User: A loop tyrosine on my target, a zinc-binding domain-containing protein from Novosphingobium, lies against a minibinder's last strand.

Target: MARCADGLKIANSIFEAAAWSYSIRLTCKCGHTAVFDPHALWWLFERRGWNGSFVQAKRRFYCSECKKQRSWRFTAITLETCSDPPTISLPMPDEPVWKRAINRFRG

Starting binder: MSEEEVREIVREFEEMFREAKRRARISARRKDGILYLKAVDEETGREYYLNFDDDGRLVLNARRNSLL

Backbone model:
Amino acid sequence: MARCADGLKIANSIFEAAAWSYSIRLTCKCGHTAVFDPHALWWLFERRGWNGSFVQAKRRFYCSECKKQRSWRFTAITLETCSDPPTISLPMPDEPVWKRAINRFRG
Amino acid sequence: MSEEEVREIVREFEEMFREAKRRARISARRKDGILYLKAVDEETGREYYLNFDDDGRLVLNARRNSLL
């Protein structure tokens, strides 16, 4: 169960963001941002076999602009939830795929 | 990234569209250590971009709404 603060749920993973219908904003140190639909990003990570916790998930991203400006591979990426509409196009999972995942989470 | 890994990634991208019940034309090319994937939904013309570096990370493009 994700943590709550002041009655608000805090998502610490892509799956939790999807369960509560929060978009996911990725920000790199150079200021570039991308907003993902949480279900689409969850599905991509599931198919890749990647850990979806925000701590681990941020390691799966690379910002080419930050590399150009700072001459180092960029691992200082922040993932957080937001209410903004997605800016990145990814294929959406079919509804039964998502429903099976959320049912497994609940129990 | 090996040719086998590239083929696997392309197949996974194809499978994602098939499971989403969408017909998409997928193209892939490699340049300067980056695998560029582009899918075009044949019904809507919507474009999807998914790019990987040689370490398998998703590549962001600061000027695009794609992972380049």

How do the two meet?

Expert: All structures and outcomes here are computed, not measured. That tyrosine, the target's Tyr62, pairs its backbone with binder Leu58 and Leu60. The binder's first helix covers target Trp43, Leu44, Arg47 and Pro91.

User: Does Met16Tyr + Leu60Asp bind worse than the start?

Expert: Yes, it is predicted to bind far worse, with no reliable placement. Binder Met16 lies against target Trp43, Leu44, Arg47 and Pro91, and Leu60 against Leu26 and Cys63. A bulky ring may crowd the first patch, or a charge may suit the second poorly. The start remains the running best.

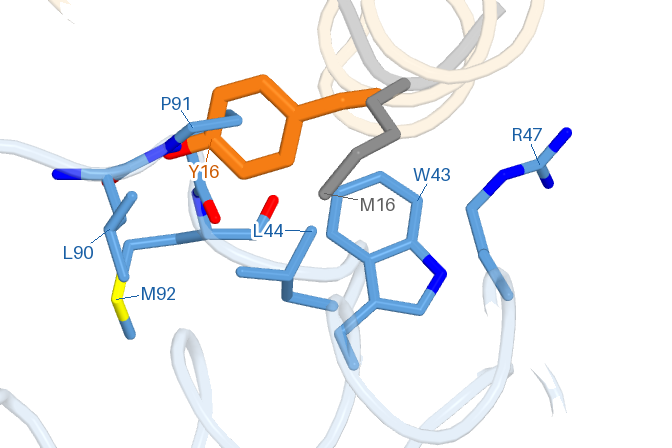
Met16Tyr laid onto the earlier pose near target Trp43, Leu44, Arg47 and Pro91, with the old side chain gray, the new orange and the target blue. Only one of the repeated predictions is pictured each time, with dashes for its possible hydrogen bonds; the description keeps to bonds found in a majority of the models.

User: How does Tyr49Phe + Ala62Ser stack up against the running best?

Expert: Roughly level in the predictions, so neither stays. Binder position 49 loses only a faint touch on target Ser89. Binder Ala62 contacts target His32 and Glu65, with a backbone hydrogen bond to His32; serine just grazes them, apparently at little cost.

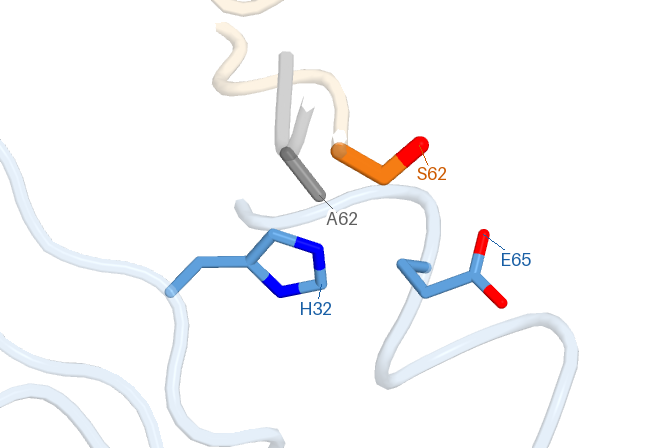
Ala62Ser beside target His32 and Glu65.

User: Say we make Glu19Asp + Asn61Phe. Gain, loss or no real change?

Expert: A predicted loss, so it is dropped. Binder Asp19 keeps glutamate's contact with target Trp43 and salt bridge to Arg47, while Phe61 gives up a marginal touch on His32. Elsewhere, binder Lys21 loses its salt bridge to target Asp94. These contacts don't clearly identify a cause.

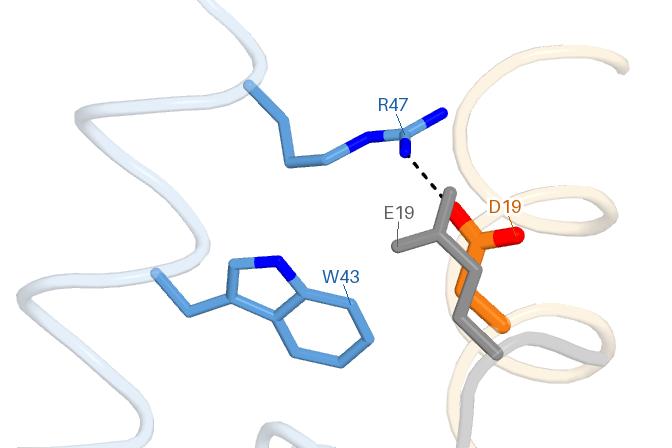
Glu19Asp beside target Trp43 and Arg47.

User: Is Leu60Gln + Asn65His a worse binder than the running best?

Expert: Yes, far worse as modelled, and without a dependable pose, so it is discarded. Binder Asn65 only brushes target Thr87 and Ile88. That makes a polar replacement for Leu60, beside hydrophobic target Leu26, the likelier cause, though neither substitution is isolated.

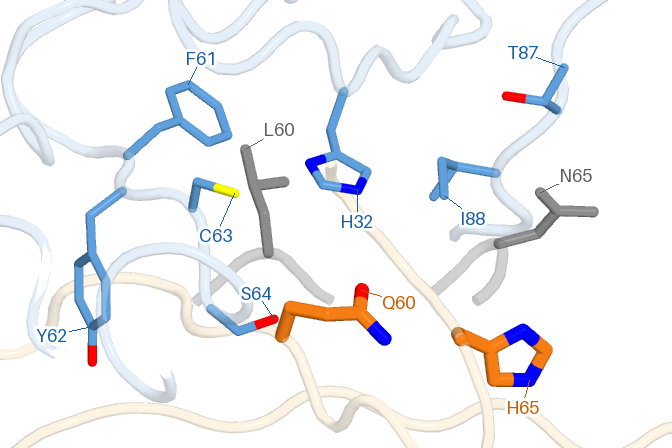
Leu60Gln + Asn65His near target His32, Tyr62, Cys63, Thr87 and Ile88.

User: Where does Ala20Gly + Leu60Trp stand?

Expert: About level in predicted binding, so the start stays. Binder Trp60 keeps leucine's partners and also reaches target Cys28, His32, Thr33 and Ala34, suggesting a roomy pocket. Gly20 loosens alanine's contact with target Trp43, which could offset any benefit.

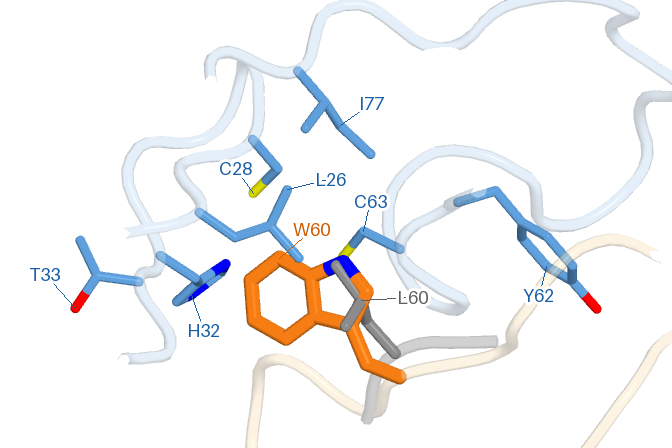
Leu60Trp among target Leu26, Cys28, His32, Thr33 and Cys63.

User: Gain or loss with Val6Ala + Leu60Phe?

Expert: No real change is predicted, and neither is kept. Binder position 6 makes no lasting target contact either way. Phe60 spreads beyond leucine's reach to target Cys28, Ala34, Phe61 and Ile77, but loses the hydrogen bond to Ser64. The pocket seems to accept a ring without rewarding it.

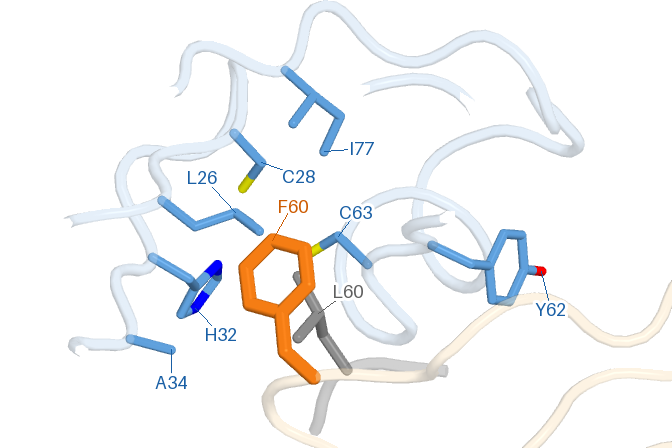
Leu60Phe among target Leu26, Cys28, Ala34 and Ile77.

User: Does Ala62Ser + Leu67Gln bind worse?

Expert: No, it is expected to bind about the same, leaving the start in place. This time binder Ser62 hydrogen-bonds to target Glu65 but loses alanine's hold on His32, plausibly an even trade. Binder position 67 stays clear of the target.

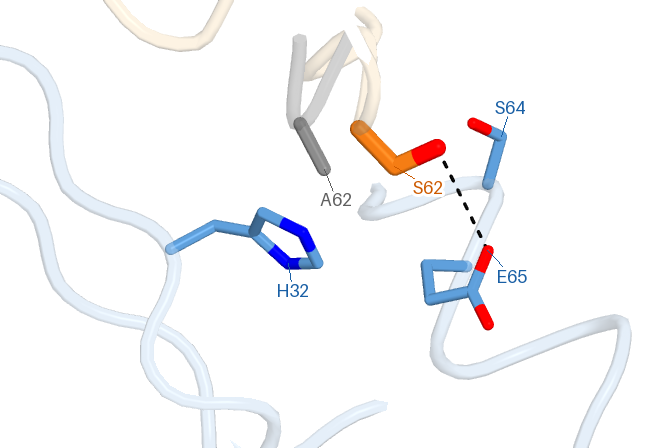
Ala62Ser near target His32, Ser64 and Glu65.

User: How does Glu12Asp + Glu15Asp compare?

Expert: It comes out ahead in the predictions and becomes the running best. Binder Glu12 forms a salt bridge with target Arg47; the shorter Asp12 bridges both Arg47 and Arg48. Position 15 only skims Arg47 either way. Better charge placement at 12 is a plausible reason, though the pair changes together.

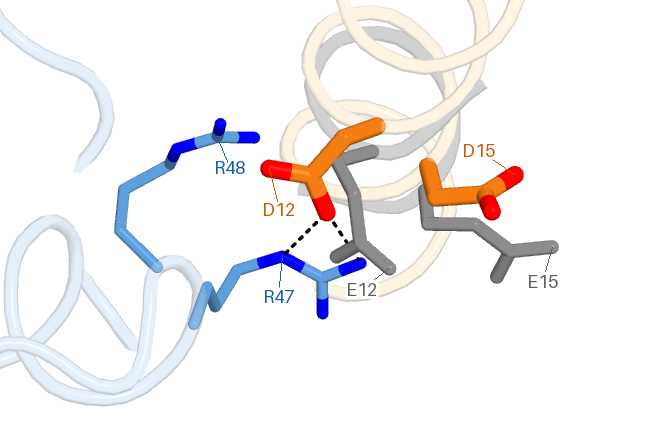
Glu12Asp + Glu15Asp facing target Arg47 and Arg48.

User: Say we add Ile9Glu + Arg46Leu. Gain or loss?

Expert: A large predicted loss, with no trustworthy pose, so both go. Binder Ile9 hardly meets target Arg48, but a charge there might disturb the binder's own fold. Leucine at 46 cannot make arginine's side-chain hydrogen bond to target Ser89. Either could matter.

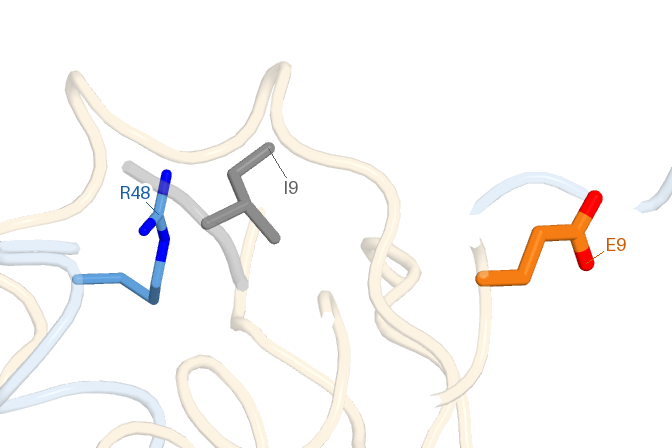
Ile9Glu laid onto the earlier pose near target Arg48.

User: Is Asp12His + Leu68Ile worse than the running best?

Expert: Yes, the modelled binding is far worse, and the mutant is dropped. Binder His12 rests against target Arg47 and Arg48 without aspartate's salt bridges. Position 68 loses only a glancing contact with target Ile88, so the missing negative charge is the likelier explanation.

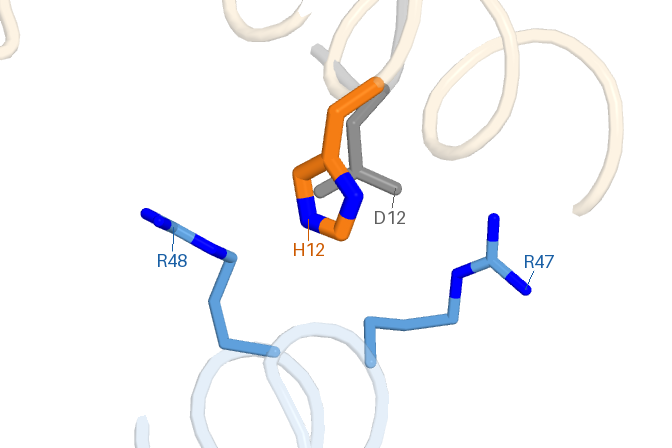
Asp12His facing target Arg47 and Arg48.

User: How does Lys21Arg + Leu60Met stack up?

Expert: Ahead, by prediction, and it takes over as the running best. Binder Arg21 keeps lysine's salt bridge to target Asp94. Met60 retains Leu26 and Cys63 and adds Cys28, Thr33 and Ile77. A flexible hydrophobic chain may fit this pocket better than a ring, although Arg21 could share the credit.

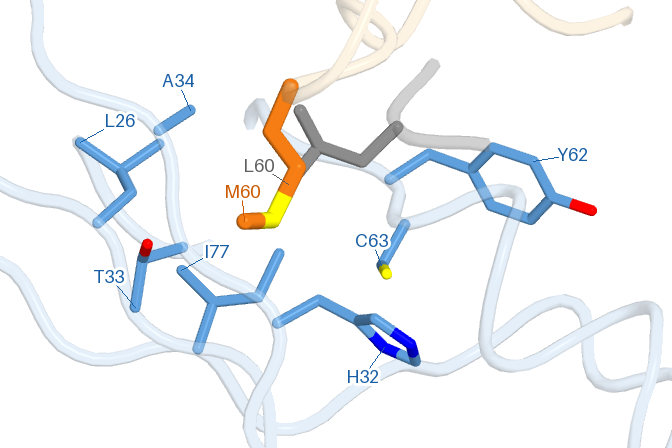
Leu60Met among target Leu26, Thr33, Cys63 and Ile77.

User: Gain, loss or no change from Val59Ala + Asn61Asp?

Expert: A predicted gain, making this the running best. Binder Ala59 settles against target Tyr62, which valine only grazes in the preceding design. Asp61 keeps asparagine's hydrogen bonds to target Ser64 and adds one to His32, a natural partner for a carboxylate. Binder Ile34 also gains Tyr62 and Lys67, while Asp12 lets go of Arg47. A closer fit along this loop probably helps.

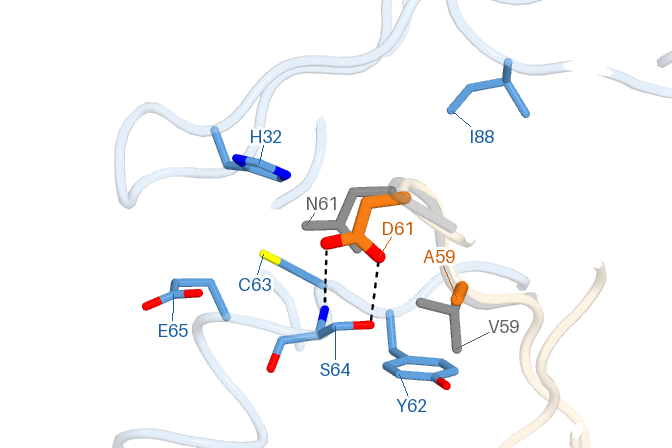
Asn61Asp + Val59Ala beside target His32, Tyr62 and Ser64.

User: Does Leu58Ile + Ala59Val bind worse?

Expert: No, predicted binding is about the same, and neither carries forward. Binder Ile58 preserves leucine's backbone pairing with target Arg60 and Tyr62 and its contacts with Trp50 and Phe61, adding Leu44. Val59 eases away from Tyr62, which hints that the previous gain owes more to Asp61.

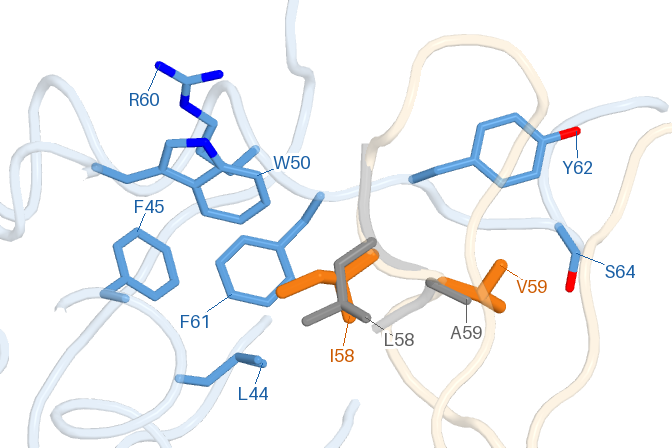
Leu58Ile + Ala59Val near target Leu44, Trp50, Phe61 and Tyr62.

User: How does Glu47Val + Arg57Asn compare?

Expert: Roughly level as computed, so the running best holds. Binder position 47 just brushes target Ser89 in both forms. Binder Arg57 lies along target Arg60, Phe61 and Tyr62, whereas the shorter asparagine reaches only Arg60. The extra reach appears dispensable.

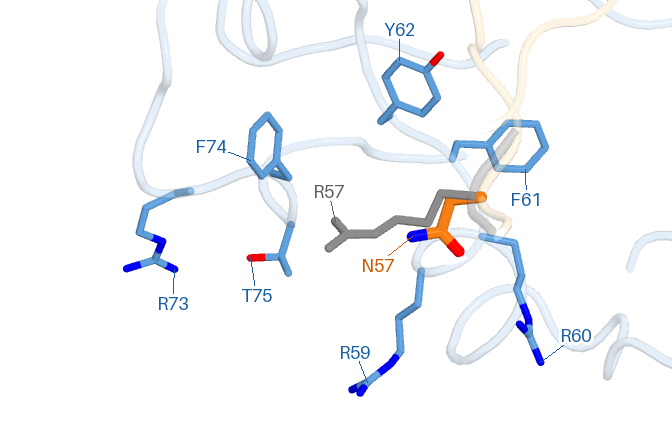
Arg57Asn near target Arg60, Phe61 and Tyr62.

User: Say we make Phe17Thr + Ala20Thr. Gain or loss?

Expert: A predicted loss, so both are dropped. Binder Thr17 still meets target Pro91, but offers less nonpolar surface than phenylalanine. Thr20 loses alanine's contact with target Trp43 and only skims Asp94. Threonine also favors helices less, so either substitution could contribute.

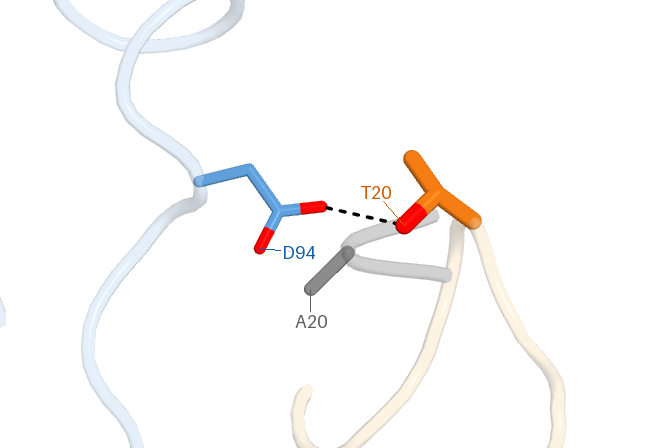
Ala20Thr near target Asp94, with the old binder laid onto the new pose.

User: Is Asp15Arg + Arg46Tyr worse than the running best?

Expert: No, it is predicted to bind about the same and is not kept. Binder Asp15 by now forms a salt bridge with target Arg47, which arginine forfeits, apparently cheaply. Tyr46 preserves the hydrogen bond to target Ser89 and also leans against it.

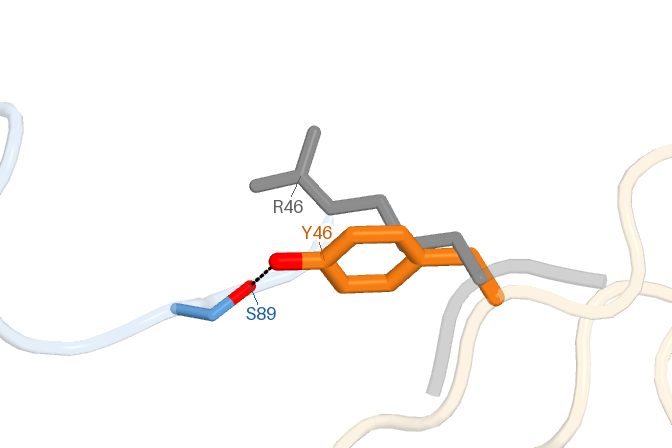
Arg46Tyr beside target Ser89.

User: Which design is best overall?

Expert: The one carrying Glu12Asp + Glu15Asp + Lys21Arg + Val59Ala + Leu60Met + Asn61Asp. It is predicted to bind far better than the start, with a confidently modelled interface.

Final binder: MSEEEVREIVRDFEDMFREARRRARISARRKDGILYLKAVDEETGREYYLNFDDDGRLAMDARRNSLL

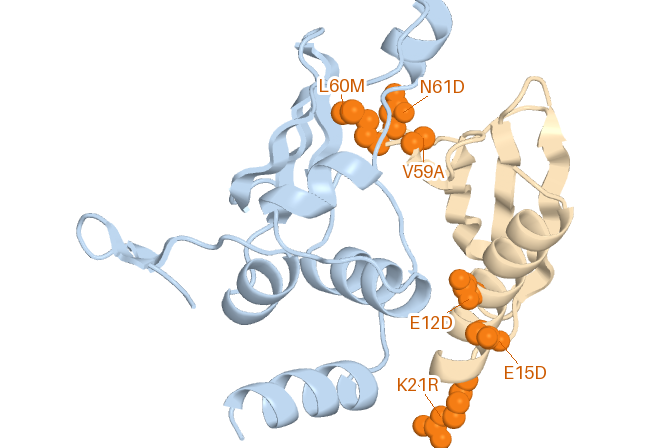
The whole final complex, with the target pale blue, the binder pale orange and side chains that differ from the start as orange spheres.

User: What does this target want from a binder?

Expert: Since the substitutions come in pairs, single-position preferences are inferences. The predictions favor backbone pairing from binder positions 58 and 60 to target Tyr62, with leucine or isoleucine at 58 against Trp50 and Phe61. Position 60 needs a hydrophobic chain for the Leu26 pocket, with methionine favored and rings tolerated. Aspartate at 61 suits target His32 and Ser64.

On the binder's helix, they favor aspartate at 12 facing target Arg47 and Arg48, Met16, Glu19 and Ala20 around Trp43, and Phe17 against Pro91. Binder position 46 seems to want a hydrogen-bonding side chain for target Ser89.

They argue against polar residues at 60, losing the acid at 12, and the pairs Ile9Glu + Arg46Leu, Glu19Asp + Asn61Phe and Phe17Thr + Ala20Thr.